# Tuning a nanobody against a DUF4864 protein

The target is a DUF4864 domain-containing protein from Methylobacteriaceae, and the binder is a nanobody, a single antibody domain with three binding loops called CDRs.

Target sequence: MRAVAVFLLVFLTSAAVRADDAARATIERQIEAFRRSDAAAAYAEAAPQVRNLFPSAETFIAMVAKGYAPVLRPRSYRFEATETSGEDELAQGVSLQDEAGIDWVALYTLQRQADGQWRITGCHLKKAPGEKV

Starting nanobody: EVQLVESGGGLVQAGGSLRLSCAASGFTRSIYLMDWYRQAPGKQRVVVASIYSNGLTFYSNSVKGRFTISRDNAKNTVYLQMNSLKPEDTAVYYCAAADNQRFYIGPYYWGQGTQVTVSS

Predicted starting complex, target first:
Amino acid sequence: MRAVAVFLLVFLTSAAVRADDAARATIERQIEAFRRSDAAAAYAEAAPQVRNLFPSAETFIAMVAKGYAPVLRPRSYRFEATETSGEDELAQGVSLQDEAGIDWVALYTLQRQADGQWRITGCHLKKAPGEKV
Amino acid sequence: EVQLVESGGGLVQAGGSLRLSCAASGFTRSIYLMDWYRQAPGKQRVVVASIYSNGLTFYSNSVKGRFTISRDNAKNTVYLQMNSLKPEDTAVYYCAAADNQRFYIGPYYWGQGTQVTVSS
């Protein structure tokens, strides 16, 4: 009786994390942090430029609640196309519906940080048409 | 006195092209973000394209690949090249601008609008 050694050839394919996937993950983490009222987790997704303007998680969440309520508790959201500039900057539009059913576009800008993470550098909230039914 | 003035609208056949211009004046700081919005009859005004002062752009999915936004920072002018126009692109097109803030809460400045009509 011969023992047959079976060599399994495992083809390891490393899926490169695309900048748009990484940026979308940053935005998703922040929205989910808002939904669970985790101000520290939401603030961690902000880049230094934002943290310099809002030097604590509490001041940051207060700004979001005052001027950006639609991103705080969206009923639904979907990503628009991602636009990049060089390797380190991108814009990501997010079509979202607020708690009252009103449509918005949140236009995020993100920058790749020295640690390789994408963090939010700005957000401009824009009104979109109502998608009925 | 901030002022935005659109031009270049008109009537065009489906599949055609138009180029819109918007000249901005009266800003005391650099204009951080310039946008094109459109408002179809009976609909809300919606963003179709945006361009930051550093050249970063945004397009809504409905226009990506057909429209191109560009800006001339020296002239404070934004352009919208609209190709492969469709009847559903029929709208009043508005230029908008925001001042130099990363988290913009203040009002946008708006132009008066220019009509674009795409016939089938």

Residues are numbered sequentially along each chain, not by an antibody scheme. In the starting design, CDR2 lies across the target's strands, with binder L56 against target T84, S85, L90 and A91, and binder F58 against target E80, G93, V105 and L107. In CDR1, Y32 and L33 meet target H124, while D35 forms a salt bridge with target K126. CDR3 sets F103 among target V50, M63, Y68, G122 and C123.

All structures and outcomes here are computed, with each change judged from a predicted interface rather than an experiment. Each candidate is built from, and compared with, the best design so far, called the parent sequence.

## 1. L33Y/L56G

L33Y/L56G is predicted to weaken binding greatly. In the parent sequence, binder L33 touches target H124, and binder L56 covers the patch around target L90 and A91. Glycine removes that nonpolar cover, while tyrosine needs more room than leucine. Either could be responsible, and the candidate cannot be placed reliably on the target.

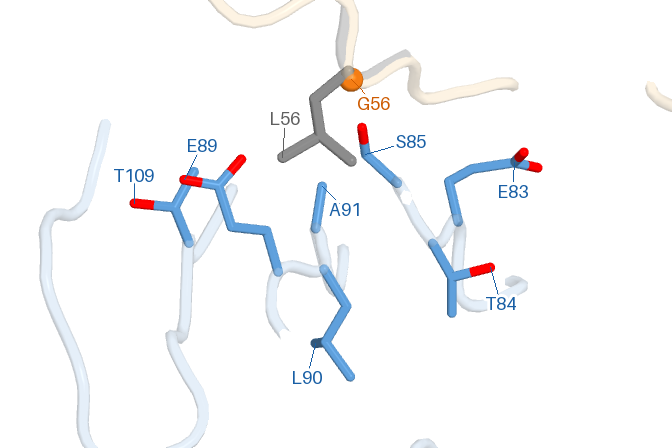
L56G overlaid on the parent pose near target T84, S85, L90 and A91, with the old side chain gray, the new residue orange and the target blue. Here and below, any dashes link polar atoms that lie close in one sampled model; the description keeps to bonds found in a majority of the models.

## 2. F103P

F103P comes out behind in the prediction. The binder's phenylalanine sits in a largely hydrophobic site that includes target V50, M63 and Y68. Proline cannot reach as far and restricts the loop's backbone, both plausible costs, although the new pose is too uncertain to tell.

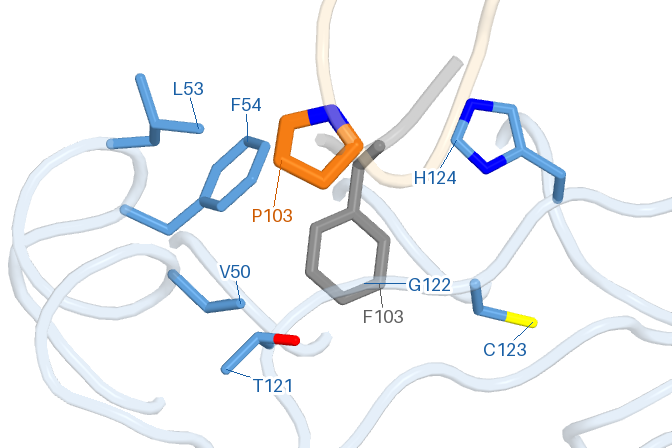
F103P with target V50, L53, F54, G122 and C123.

## 3. Y59R

With Y59R, predicted affinity increases. The binder's tyrosine only rests against target E83, whereas arginine forms a salt bridge with it. Pairing opposite charges is the likely benefit. Elsewhere, binder L56 gains contact with target E89, and binder Y37 loses contact with target K126. This candidate becomes the parent sequence.

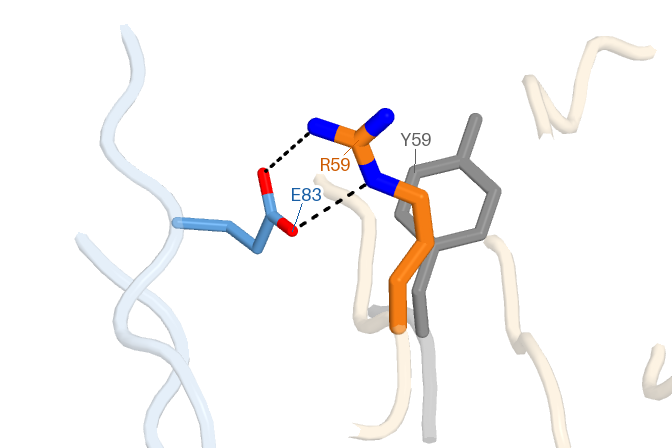
Y59R beside target E83.

## 4. T57I

T57I leaves predicted binding about the same. Binder T57 only grazes target E83 and A91, and isoleucine makes fuller contact with E83. A nonpolar group against a charged side chain may simply offer little. The parent sequence keeps threonine.

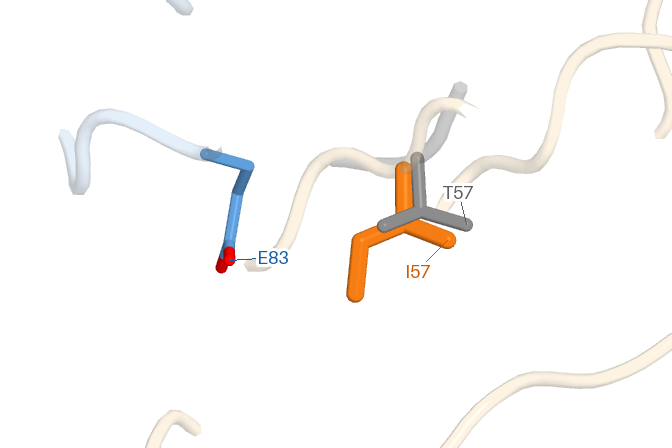
T57I beside target E83.

## 5. L33T/N100S

The predicted effect of L33T/N100S is negative. Binder L33 leans on target H124, but the shorter threonine merely brushes target K126. Binder N100 has a faint contact with H124, and serine finds no steady partner. Binder Y52 now touches and hydrogen-bonds to that histidine, apparently without making up the difference. The cost cannot be assigned to either replacement alone.

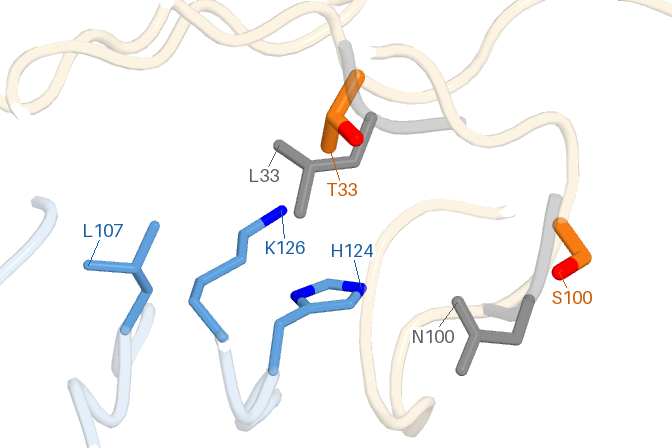
L33T/N100S with target L107, H124 and K126.

## 6. F58K

F58K brings a large predicted loss. The binder's ring lies against target E80, G93 and L107, and with lysine there is no dependable pose. Glycine leaves an open spot on a strand that a flat ring can cover well. A flexible, charged side chain is probably a poor substitute, even with an acidic residue nearby.

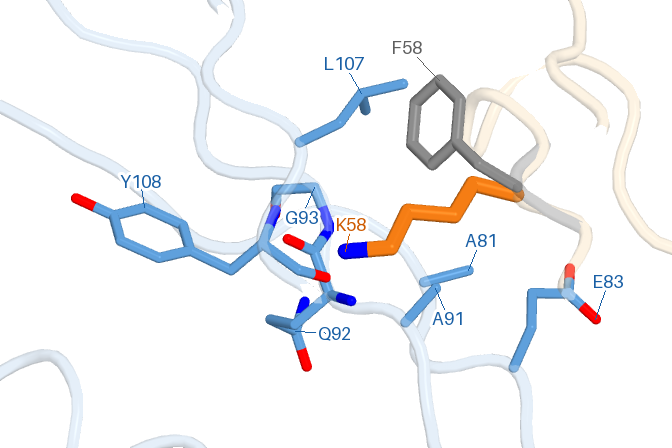
F58K overlaid on the parent pose near target A81, E83, G93 and L107.

## 7. D35W/T57E

Predicted affinity decreases sharply with D35W/T57E. Tryptophan cannot make the salt bridge that binder D35 forms with target K126, and glutamate at binder position 57 would put a negative charge near target E83. Both are plausible liabilities, but they arrive together and the modelled complex is too uncertain to inspect.

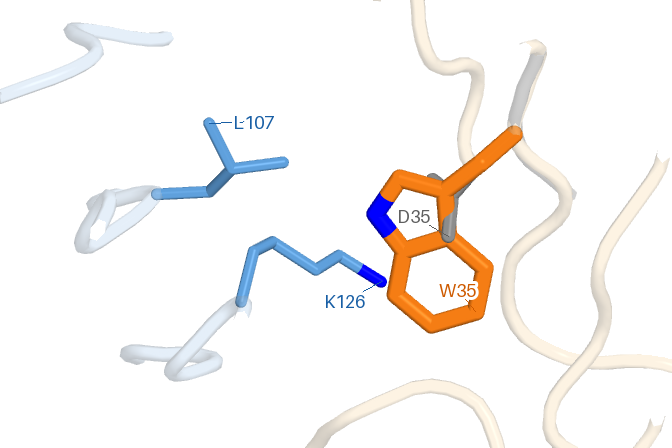
D35W overlaid on the parent pose near target L107 and K126.

## 8. S50T/R59S

S50T/R59S is predicted to weaken binding. Threonine at binder position 50 turns a marginal contact with target L107 into a closer one, but serine at 59 gives up the salt bridge and hardly reaches target E83. Losing the charge pair is a reasonable explanation given candidate 3, though S50T may also contribute.

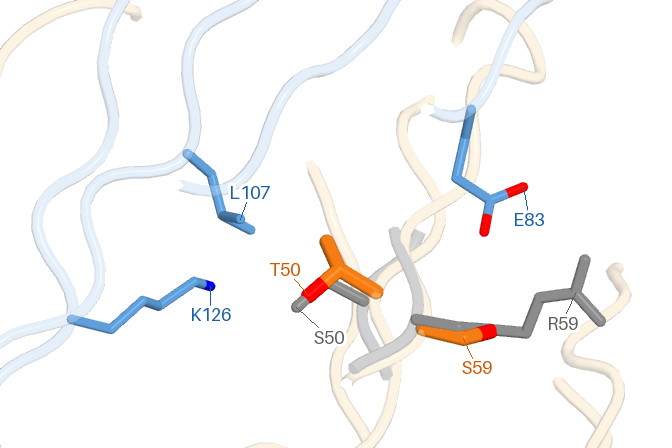
S50T/R59S with target E83, L107 and K126.

## 9. R59Y/R102N

R59Y/R102N comes out far behind in the prediction. Returning to tyrosine undoes the salt bridge with target E83. Binder R102 touches target Q49, hydrogen-bonds to the backbone of T121 and pairs its own backbone with C123; asparagine instead rests against target L53. The drop exceeds the gain from Y59R alone, suggesting that asparagine adds a cost in this setting.

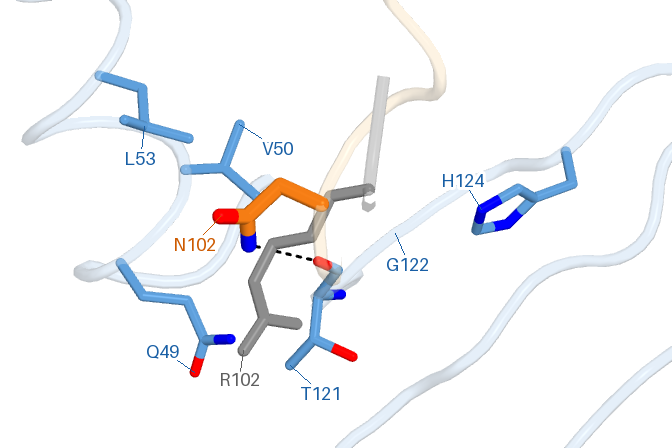
R102N with target Q49, L53 and T121.

## 10. L56F

The predicted effect of L56F is strongly negative. Binder L56 fits against target S85, E89, L90, A91 and T109, while the phenylalanine candidate has no trustworthy placement. Both side chains are hydrophobic, so shape is the likely issue: a larger, rigid ring may not fit where branched leucine does.

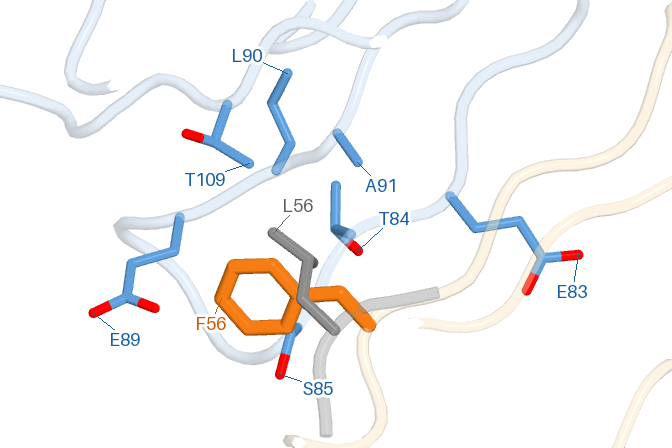
L56F with target S85, E89, L90, A91 and T109.

## 11. R102G/Y108D

R102G/Y108D is predicted to strengthen binding greatly. Binder G102 gives up arginine's contacts with target Q49 and T121 but keeps the backbone hydrogen bond to C123. Binder Y108 only skims target H124 and K126, and aspartate has no lasting target contact.

The new interactions appear elsewhere. Binder Y104 pairs its backbone with target C123, binder F103 reaches target F60, and the nanobody's framework residue R45 meets target P129. Glycine's flexibility may let CDR3 settle along the target strand, and aspartate may suit the nearby lysine's charge, but neither replacement is tested alone. Both join Y59R in the parent sequence.

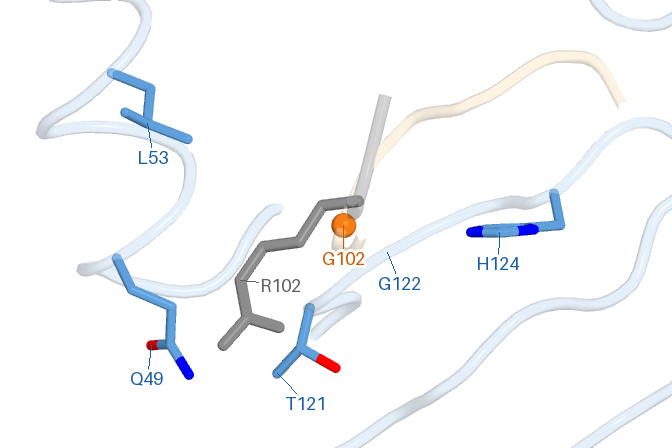
R102G with target Q49, L53, T121 and G122.

## 12. Y104K

Y104K produces a large predicted loss. Like tyrosine, the binder's lysine lies against target H124 and makes backbone hydrogen bonds to target Y68, C123 and L125, so the local contacts do not explain the result. Farther away, binder T57 and N61 lose hydrogen bonds to target E83 and the F79 backbone, respectively, and binder I105 loses contact with target K127.

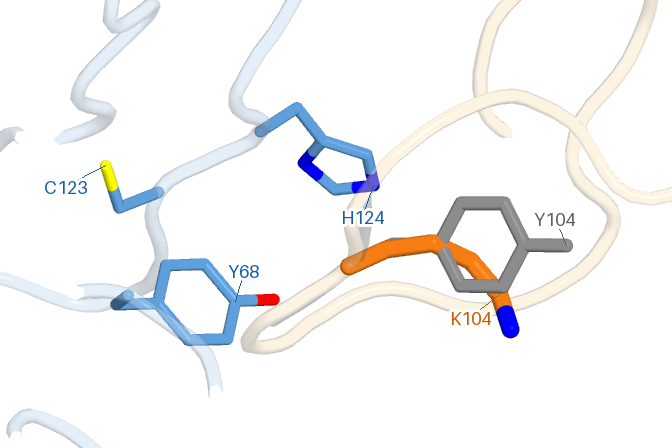
Y104K with target Y68, C123 and H124.

## 13. A98V

With A98V, predicted affinity decreases. Binder A98 scarcely reaches target H124, while valine presses against it. Several binder residues already surround this histidine, so extra bulk may disturb their arrangement. More contact need not mean a better fit.

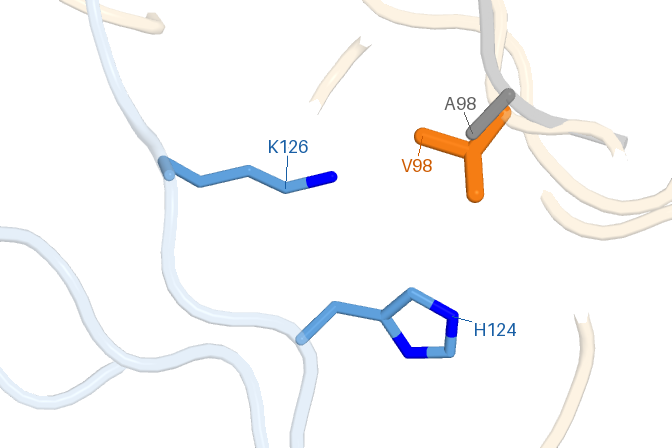
A98V with target H124 and K126.

## 14. Y104R/G106F

Y104R/G106F falls far behind in the prediction. Binder R104 keeps contact with target Y68, H124 and L125 but loses the backbone bond to C123, as does binder G102. At binder position 106, glycine's backbone bonds to target L125 and K127 give way to phenylalanine simply resting against K127.

Binder F103 also loses target F60, and binder I105 trades target Y68 for target W104. The pattern suggests that CDR3 pairs less well with the strand, though the two replacements cannot be separated.

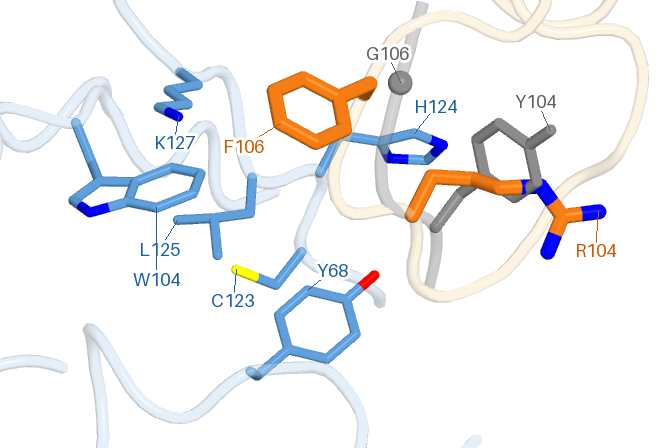
Y104R/G106F with target Y68, W104, C123, H124, L125 and K127.

## 15. A98L/Y104S

A98L/Y104S gives a predicted loss. Binder S104 preserves the backbone bonds but lacks tyrosine's contact with target H124, which binder L98 now leans on. That histidine gains a hydrogen bond with binder Y52 and loses one with binder N100, while binder I105 loses contact with target K127 and V133. Crowding at 98 would echo A98V, but the missing ring could matter too.

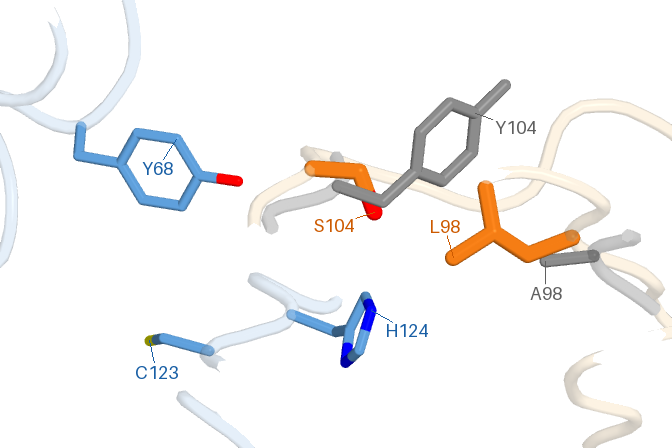
A98L/Y104S with target Y68, C123 and H124.

## The resulting design

The best design is candidate 11, which carries Y59R/R102G/Y108D and comes out far ahead of the start in the prediction, with a confidently modelled interface.

Final nanobody: EVQLVESGGGLVQAGGSLRLSCAASGFTRSIYLMDWYRQAPGKQRVVVASIYSNGLTFRSNSVKGRFTISRDNAKNTVYLQMNSLKPEDTAVYYCAAADNQGFYIGPDYWGQGTQVTVSS

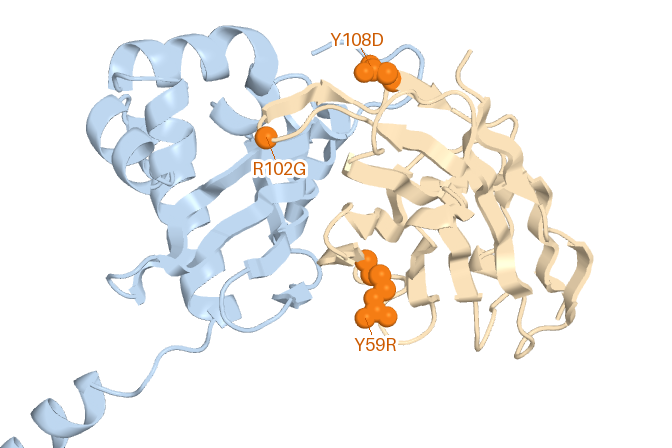
The whole final complex, with the target pale blue, the binder pale orange and the side chains that differ from the start as orange spheres.

## What this target wants from a binder

The predictions favor a CDR3 that pairs backbone to backbone with target C123, L125 and K127, here through binder G102, Y104 and G106. Along that stretch, F103 supplies a large hydrophobic ring for target V50, F60, M63 and Y68, and binder I105 adds nonpolar contact. Tyrosine is the best of the residues tried at 104. Glycine at 102 and aspartate at 108 are supported as a pair.

Across the target's strands, the predictions favor leucine at binder position 56, an aromatic ring at 58, and arginine at 59 to meet target E83. They are also consistent with keeping binder D35 opposite target K126 and binder L33 against target H124, although those positions change only alongside others.

The binder changes to avoid, by the same predictions, are extra bulk at 56 or 98, lysine at 58, proline at 103, positive charge at 104, and combinations that cost CDR3 its backbone hydrogen bonds.